Target, peptide deformylase from Synechococcus sp.: MARSFAQLARSAEKSSSSIAVPKEPLETAPLDIHTLGDDALRGDARRIGKVDERVRDLARDMLRSMYTASGIGLAAPQVGVHQQLLVIDLDFETPSTPPLVLINPEITTCSASVDTYEEGCLSIPGVYLDVVRPTAIQLSFRDEMGRPRTMKADGLMARCIQHEMDHLRGVLFVDRVTDAGGLKKELKDHGFLATDVRPITP

Starting minibinder: GIPPVLRRVPEQLGFGLDDPEKELAEINEFLEVYEADPERYSKNPKLRDMYKRFKRLRARVEKKIAEAAQ

Structure prediction before any mutation:
Amino acid sequence: MARSFAQLARSAEKSSSSIAVPKEPLETAPLDIHTLGDDALRGDARRIGKVDERVRDLARDMLRSMYTASGIGLAAPQVGVHQQLLVIDLDFETPSTPPLVLINPEITTCSASVDTYEEGCLSIPGVYLDVVRPTAIQLSFRDEMGRPRTMKADGLMARCIQHEMDHLRGVLFVDRVTDAGGLKKELKDHGFLATDVRPITP
Amino acid sequence: GIPPVLRRVPEQLGFGLDDPEKELAEINEFLEVYEADPERYSKNPKLRDMYKRFKRLRARVEKKIAEAAQ
Repeated sequence: MARSFAQLARSAEKSSSSIAVPKEPLETAPLDIHTLGDDALRGDARRIGKVDERVRDLARDMLRSMYTASGIGLAAPQVGVHQQLLVIDLDFETPSTPPLVLINPEITTCSASVDTYEEGCLSIPGVYLDVVRPTAIQLSFRDEMGRPRTMKADGLMARCIQHEMDHLRGVLFVDRVTDAGGLKKELKDHGFLATDVRPITP
Repeated sequence: GIPPVLRRVPEQLGFGLDDPEKELAEINEFLEVYEADPERYSKNPKLRDMYKRFKRLRARVEKKIAEAAQ
């Protein structure tokens, strides 16, 4: 049985990191979140070689921007920074629960079993569509202090990690939607263009 | 303003994957508050989109719960 998200996040934070920031929304987020149609979302992110205070400051700004937008995950390309950094907090309404920071993440194993569930993205506001993903993963990453870590995840955490890792390769969840008619309608209804989607063939 | 229950749901991903009973309870609470004054809340595009989403999701989550009980 996998540990709860809060338990996993707290374990990572107990390694003497002080990455946590207030979760209350700001009037103005420190970073702007780019939306579908912006080429910033479509590039490969570079590996982070040195995990230093500049990287930690970026993670803090990403967290403040994520909380302000009522998100549970954010990847650096979404704020125009092409580095392999993502932040996740499934308990965003609980002030004391620390967030999860993933640097240079790599999925090492994914389950054969898959599940279908609706996803949304801060970069495509208002659009919610079904995406098929593996139900469980194992990954390696560096934490906010640069320490090597491994993790097993399932459920919402696994889905969130996979969603955010896609951003590091310029992949958006709409690229994985197989219902082409539903996709076109939902994008149009929310002011987006289907031609900005880059479908991924299974 | 907007009641807290109508603002708590994250805009990014659903949380029903881990605990469908909890998700159903939160969906029902959202729908109940929204439906008490739909003319007021339908003027907010974010709330209107979430209402449509939760109406759709309720049936799917109820089915998931019923299947697990068999």

All structures and effects on binding described here are computed predictions, not measurements.

## Mutant 1: E11W

E11W leaves predicted binding about the same. Binder E11, a loop residue, hydrogen bonds through its backbone to target S70 and Y128. W11 loses these bonds and only grazes target F92 and E93. New packing may compensate, with binder V9 and Q12 against target S70 and binder F15 against target F92. The starting design remains the baseline.

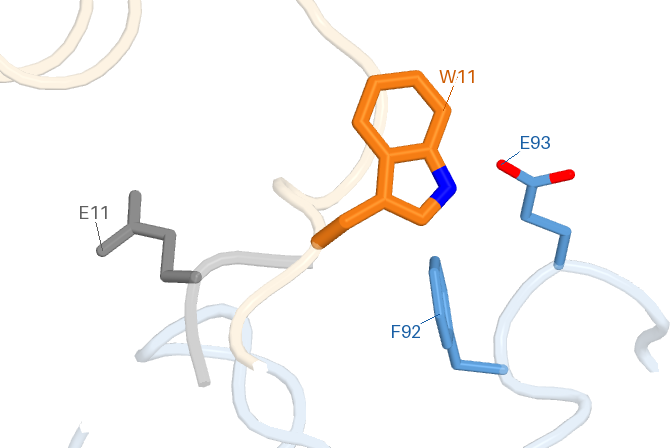
E11W near target F92 and E93, with the old binder overlaid on the new pose, the old side chain gray, the new one orange and target residues blue. Here and below, any dashes link polar atoms that lie close in one sampled model; the description keeps to bonds found in a majority of the models.

## Mutant 2: E11W, Q12N

E11W with Q12N ranks worse. In the baseline, binder Q12 hydrogen bonds to target E164 and the backbone of target I72, G73 and G120. The mutant cannot be placed reliably, so its contacts offer no explanation, and the pair is dropped.

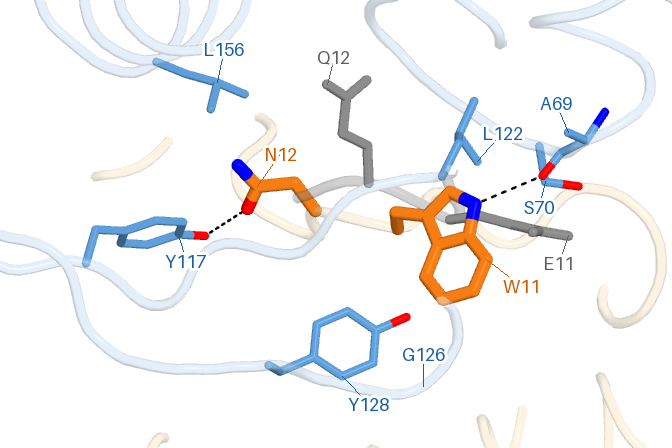
E11W and Q12N near target S70, L122 and Y128, with the old binder overlaid.

## Mutant 3: Q12N

Q12N alone is expected to help slightly. The shorter amide keeps the bonds to target I72, G73 and G120, gives up target E164, and now rests against target C121 and L122, perhaps a snugger fit. This becomes the baseline, and it points to W11 as the liability in mutant 2.

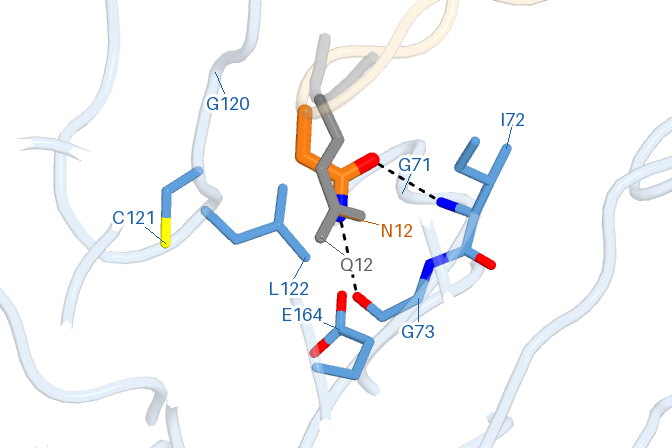
Q12N among target I72, G73, G120, C121, L122 and E164.

## Mutant 4: L13R

With L13R, predicted binding is far weaker. Binder loop residue L13 lies against target I72, E119, C160 and H163, while the mutant has no dependable pose. Trading a compact nonpolar side chain for a long charged one probably costs packing that nothing else in this loop replaces. The baseline keeps L13.

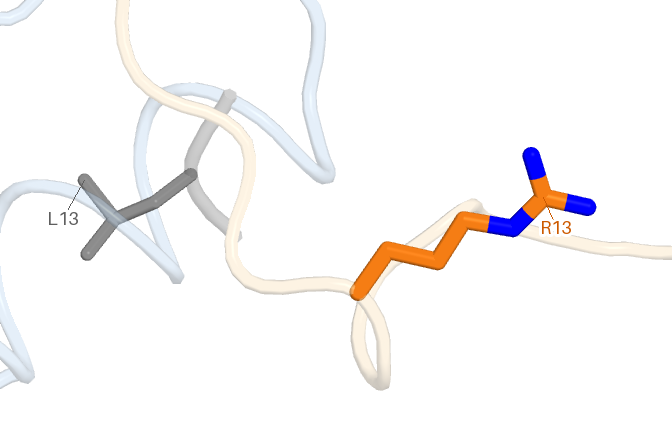
L13R with the old binder overlaid and no target residue close enough to draw.

## Mutant 5: N12G

N12G gives a poorer predicted binder and is discarded. Glycine removes the side chain that hydrogen bonds to the backbone of target I72 and G73 and touches target C121 and L122. It may also loosen the loop, though the mutant's placement is too uncertain to tell.

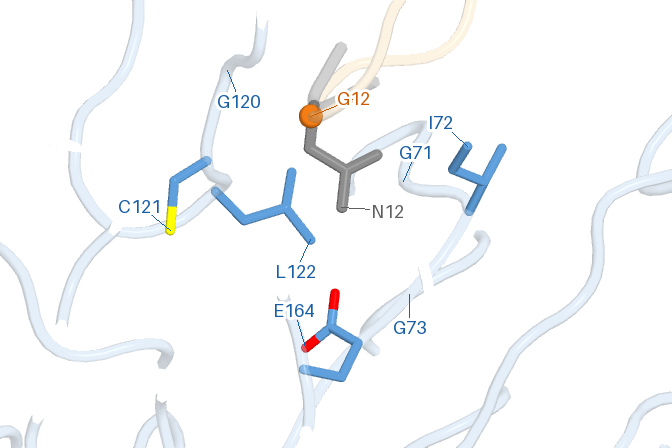
N12G among target I72, G73, C121 and L122.

## Mutant 6: E11W, G14P

Together, E11W and G14P rank about level with the baseline, which stays. Binder G14 hardly reaches the target, whereas P14 lies against target Y117, E119, L156 and R159. Binder W11 preserves the backbone bonds to target S70 and Y128. Since the same sequence without proline fares poorly (mutant 2), the added packing may offset a cost of W11.

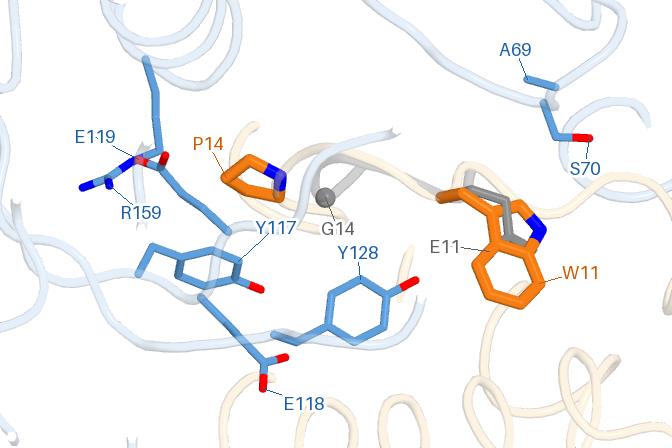
E11W and G14P with target S70, Y117, E119, Y128 and R159.

## Mutant 7: E11W, L13R

Pairing E11W with L13R is predicted to weaken binding. Binder W11 spreads over target L122, P125, G126 and Y128, but binder R13 holds only target I72, losing leucine's contacts with target E119, C160 and H163. The losses seem to outweigh the gains, and neither edit is kept.

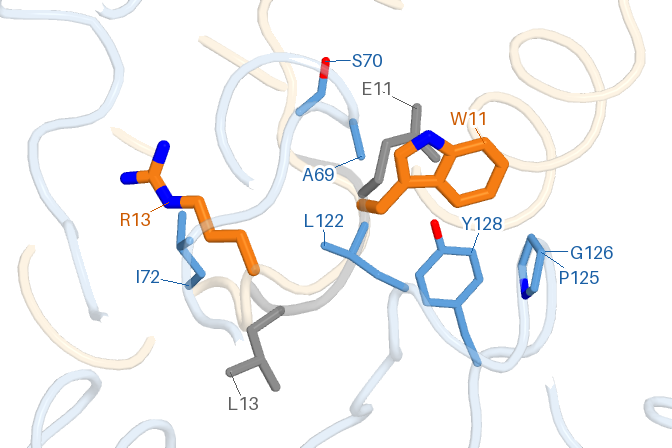
E11W and L13R with target I72, L122, P125, G126 and Y128.

## Mutant 8: P10W, M50F, R53M

The mutant carrying P10W, M50F and R53M ranks far worse and is set aside. In the baseline, binder P10 sits against target F92. On the binder's third helix, M50 skims target Y128, while R53 leans on that ring and forms a salt bridge with target E118. Methionine cannot keep the bridge, but with no trustworthy pose the blame cannot be divided.

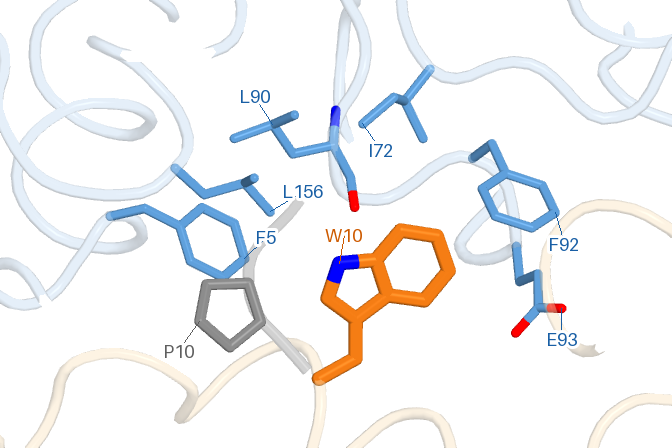
P10W near target I72, L90, F92 and E93, with the old binder overlaid.

## Mutant 9: L13R, G14P

L13R combined with G14P is predicted to strengthen binding. Binder R13 again contacts only target I72, while binder P14 adds packing against target L156 and R159. Proline's rigid ring may hold the loop in a shape that accommodates arginine and supply some of the nonpolar contact lost with leucine. Given mutant 4, the effect of R13 evidently depends on its neighbor. Both edits enter the baseline.

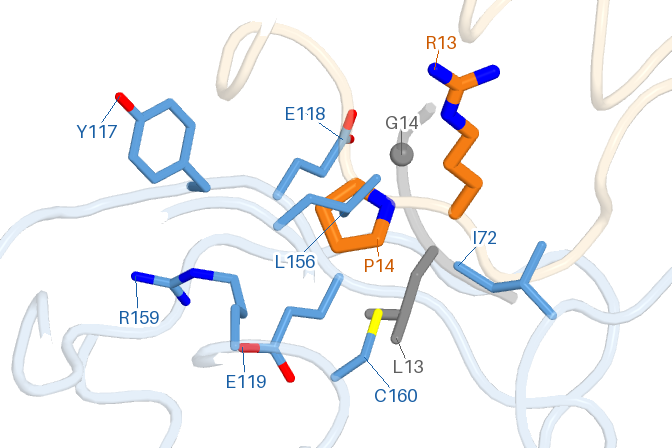
L13R and G14P with target I72, L156, R159 and C160.

## Mutant 10: R8P, N12E

R8P plus N12E is expected to hurt greatly. Binder R8 touches target P25 and F92, and binder N12 hydrogen bonds to the backbone of target I72 and G73. Proline could distort the loop, and glutamate brings charge where a neutral amide fits. No clear pose emerges to support either idea, and the baseline stands.

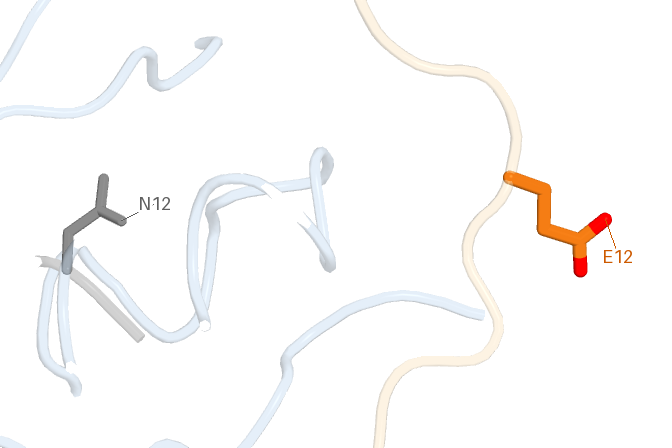
N12E with the old binder overlaid and no target residue within drawing range.

## Mutant 11: R7Q, E11W

R7Q with E11W makes a poorer predicted binder, so both are dropped. Binder position 7 only brushes target S70 either way. Binder W11 gains target P125 and G126 but loses glutamate's side-chain hydrogen bond to target Y128. Bonds from binder D49 to target H190 and binder K64 to target Y117 also disappear, so lost polar contacts may be responsible.

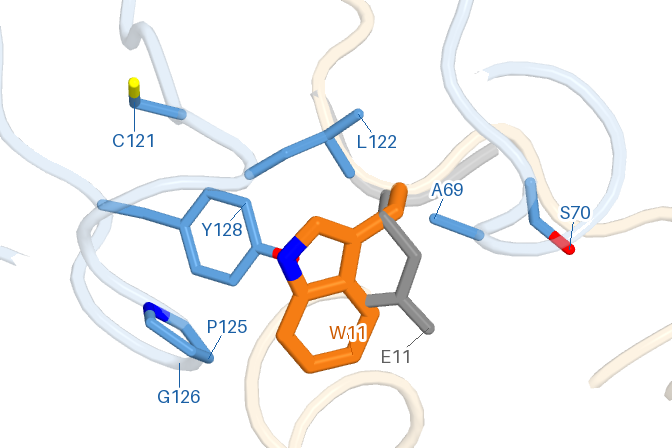
E11W with target S70, L122, P125, G126 and Y128.

## Mutant 12: F15P

F15P ranks far worse and is not kept. Binder F15 makes only glancing contact with target Y117, so lost packing hardly explains this. The mutant has no settled pose, and a second proline directly after binder P14 may force an unsuitable loop shape.

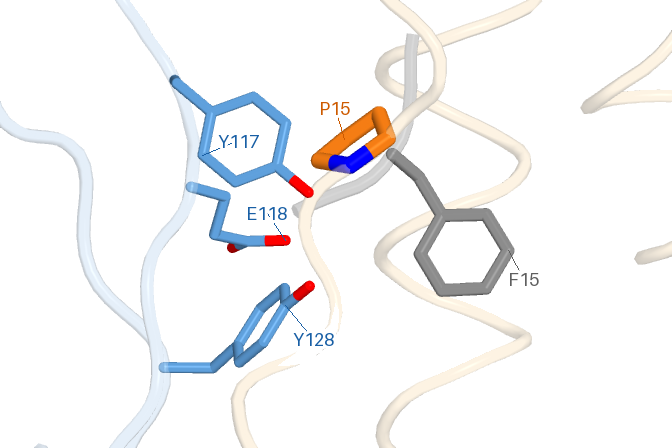
F15P with target Y117, E118 and Y128.

## Mutant 13: E11W, R40K

Predicted binding is weaker with E11W and R40K. Position 40, on the binder's second helix, has no lasting target contact before or after. Binder W11 gains target P125 but lacks the side-chain bond to target Y128, and both it and binder N12 lose touch with target L122, a plausible cost. The baseline is unchanged.

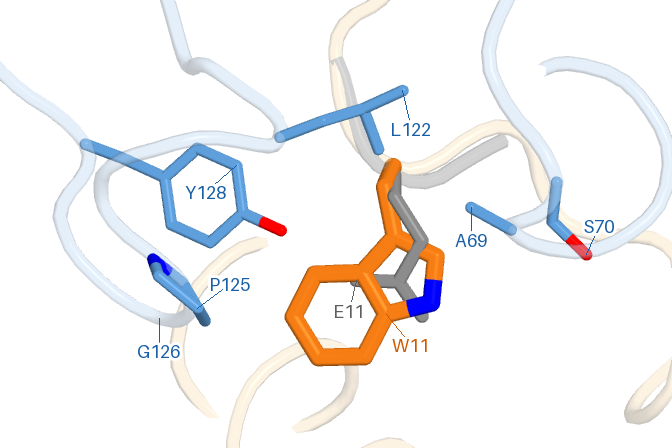
E11W beside target S70, L122, P125 and Y128.

## Mutant 14: E11Y, D18F

E11Y and D18F together are predicted to weaken binding sharply. Aromatic rings replace binder E11, which hydrogen bonds to target Y128, and binder loop residue D18, which hydrogen bonds to the backbone of target L156. The added bulk may not fit, but the pose is unresolved and neither edit is isolated. Both are discarded.

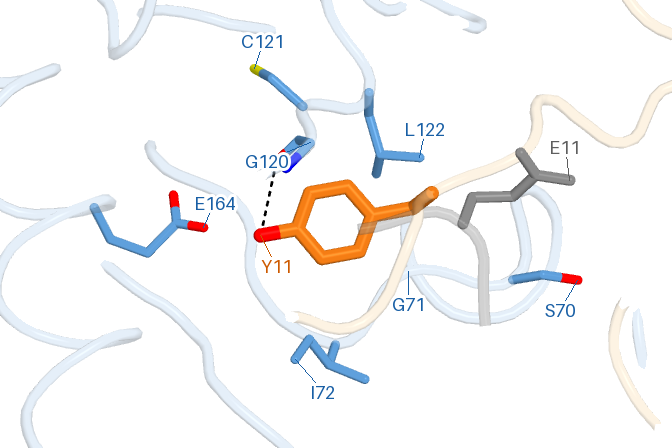
E11Y with target S70, I72, G120 and L122.

## Mutant 15: P10V, D49Y, R53F

P10V, D49Y and R53F yield a far poorer predicted binder, and the baseline stays. The edits alter the binder's proline against target F92, its aspartate bonded to target H190 and its arginine paired with target E118. Losing the helix's polar links is a possible cause, though no reliable pose is available to check.

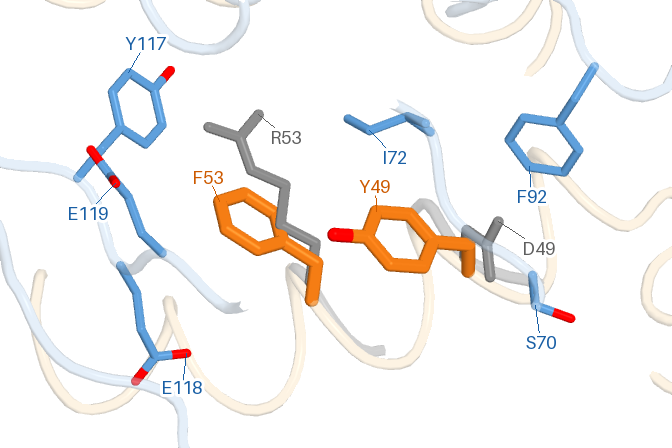
D49Y and R53F with target S70, F92, Y117 and E118, with the old binder overlaid.

## Mutant 16: V9Q, R13W, R53L

With V9Q, R13W and R53L, predicted binding is much weaker. Binder V9 scarcely meets target S70, binder R13 rests on target I72, and leucine at 53 cannot form a salt bridge with target E118. The new pose is uncertain. Loss of R53 is shared with mutants 8 and 15, which is suggestive, but it never comes alone. None of these edits is kept.

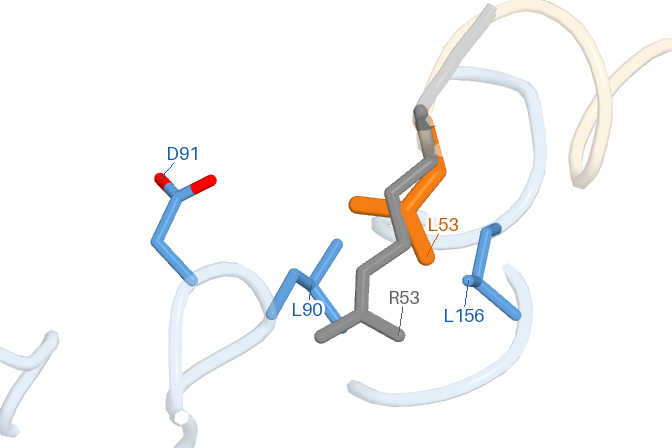
R53L near target L90, D91 and L156, with the old binder overlaid.

## Mutant 17: E11W, F15Y, A68Q

The combination of E11W, F15Y and A68Q ranks better and becomes the baseline. Binder W11 keeps the backbone bonds to target S70 and Y128 and still lies against S70. Binder Y15, like phenylalanine, only grazes target Y117, and position 68 on the third helix makes no persistent contact either way. Binder D18 loses its hold on target L156. The contacts do not explain the gain, and no single edit can be credited.

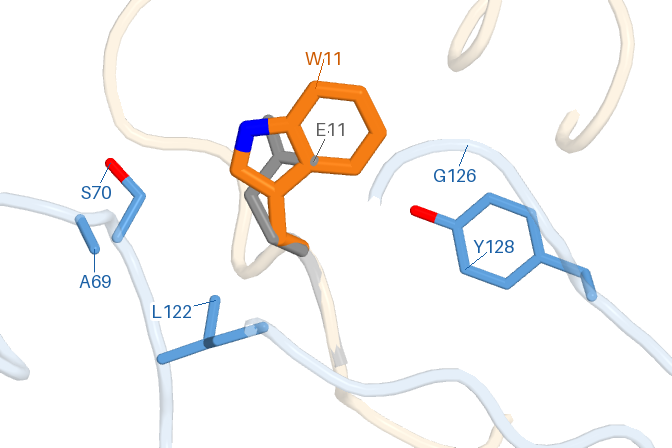
E11W with target A69, S70, L122, G126 and Y128.

## Final design and target preferences

Mutant 17 is the best design overall. It carries E11W, Q12N, L13R, G14P, F15Y and A68Q, ranks far better than the start, and has a confidently predicted interface.

Final sequence: GIPPVLRRVPWNRPYGLDDPEKELAEINEFLEVYEADPERYSKNPKLRDMYKRFKRLRARVEKKIAEQAQ

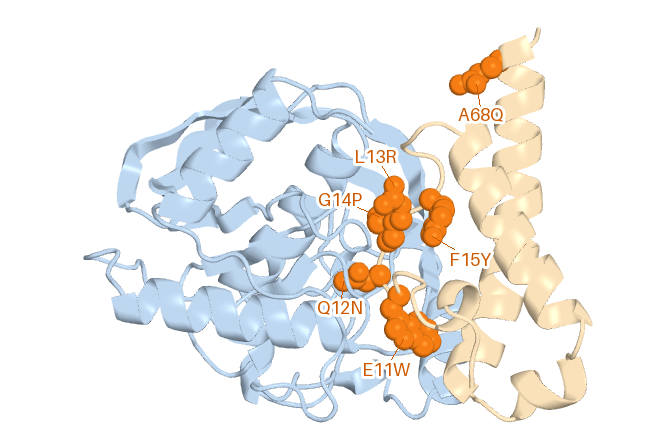
The final complex, with the target pale blue, the binder pale orange and side chains that differ from the start as orange spheres.

The predictions favor an interface built around binder loop positions 10 to 14. Position 12 suits a neutral amide that hydrogen bonds to the backbone of target I72 and G73, with asparagine slightly ahead of glutamine and glycine behind asparagine. Nonpolar side chains provide packing: binder P10 on target F92, binder P14 on target L156 and R159, and nearby binder L17 on target Y117, G155, L156 and R159. Arginine at 13 is favored only alongside P14, and leucine is preferred otherwise. Position 11 holds target S70 and Y128 largely through its backbone, and whether glutamate or tryptophan serves better depends on the surrounding sequence.

On the binder's third helix, the favored designs keep charged side chains: R53 and R56 for target E118, R60 for target D130, and D49 for target H190. None of these is tested alone.

The predictions argue against glycine at 12 and proline at 15. More tentatively, since the edits come in groups, they also disfavor an acid at 12, aromatic replacements for D18 or D49, and nonpolar replacements for R53.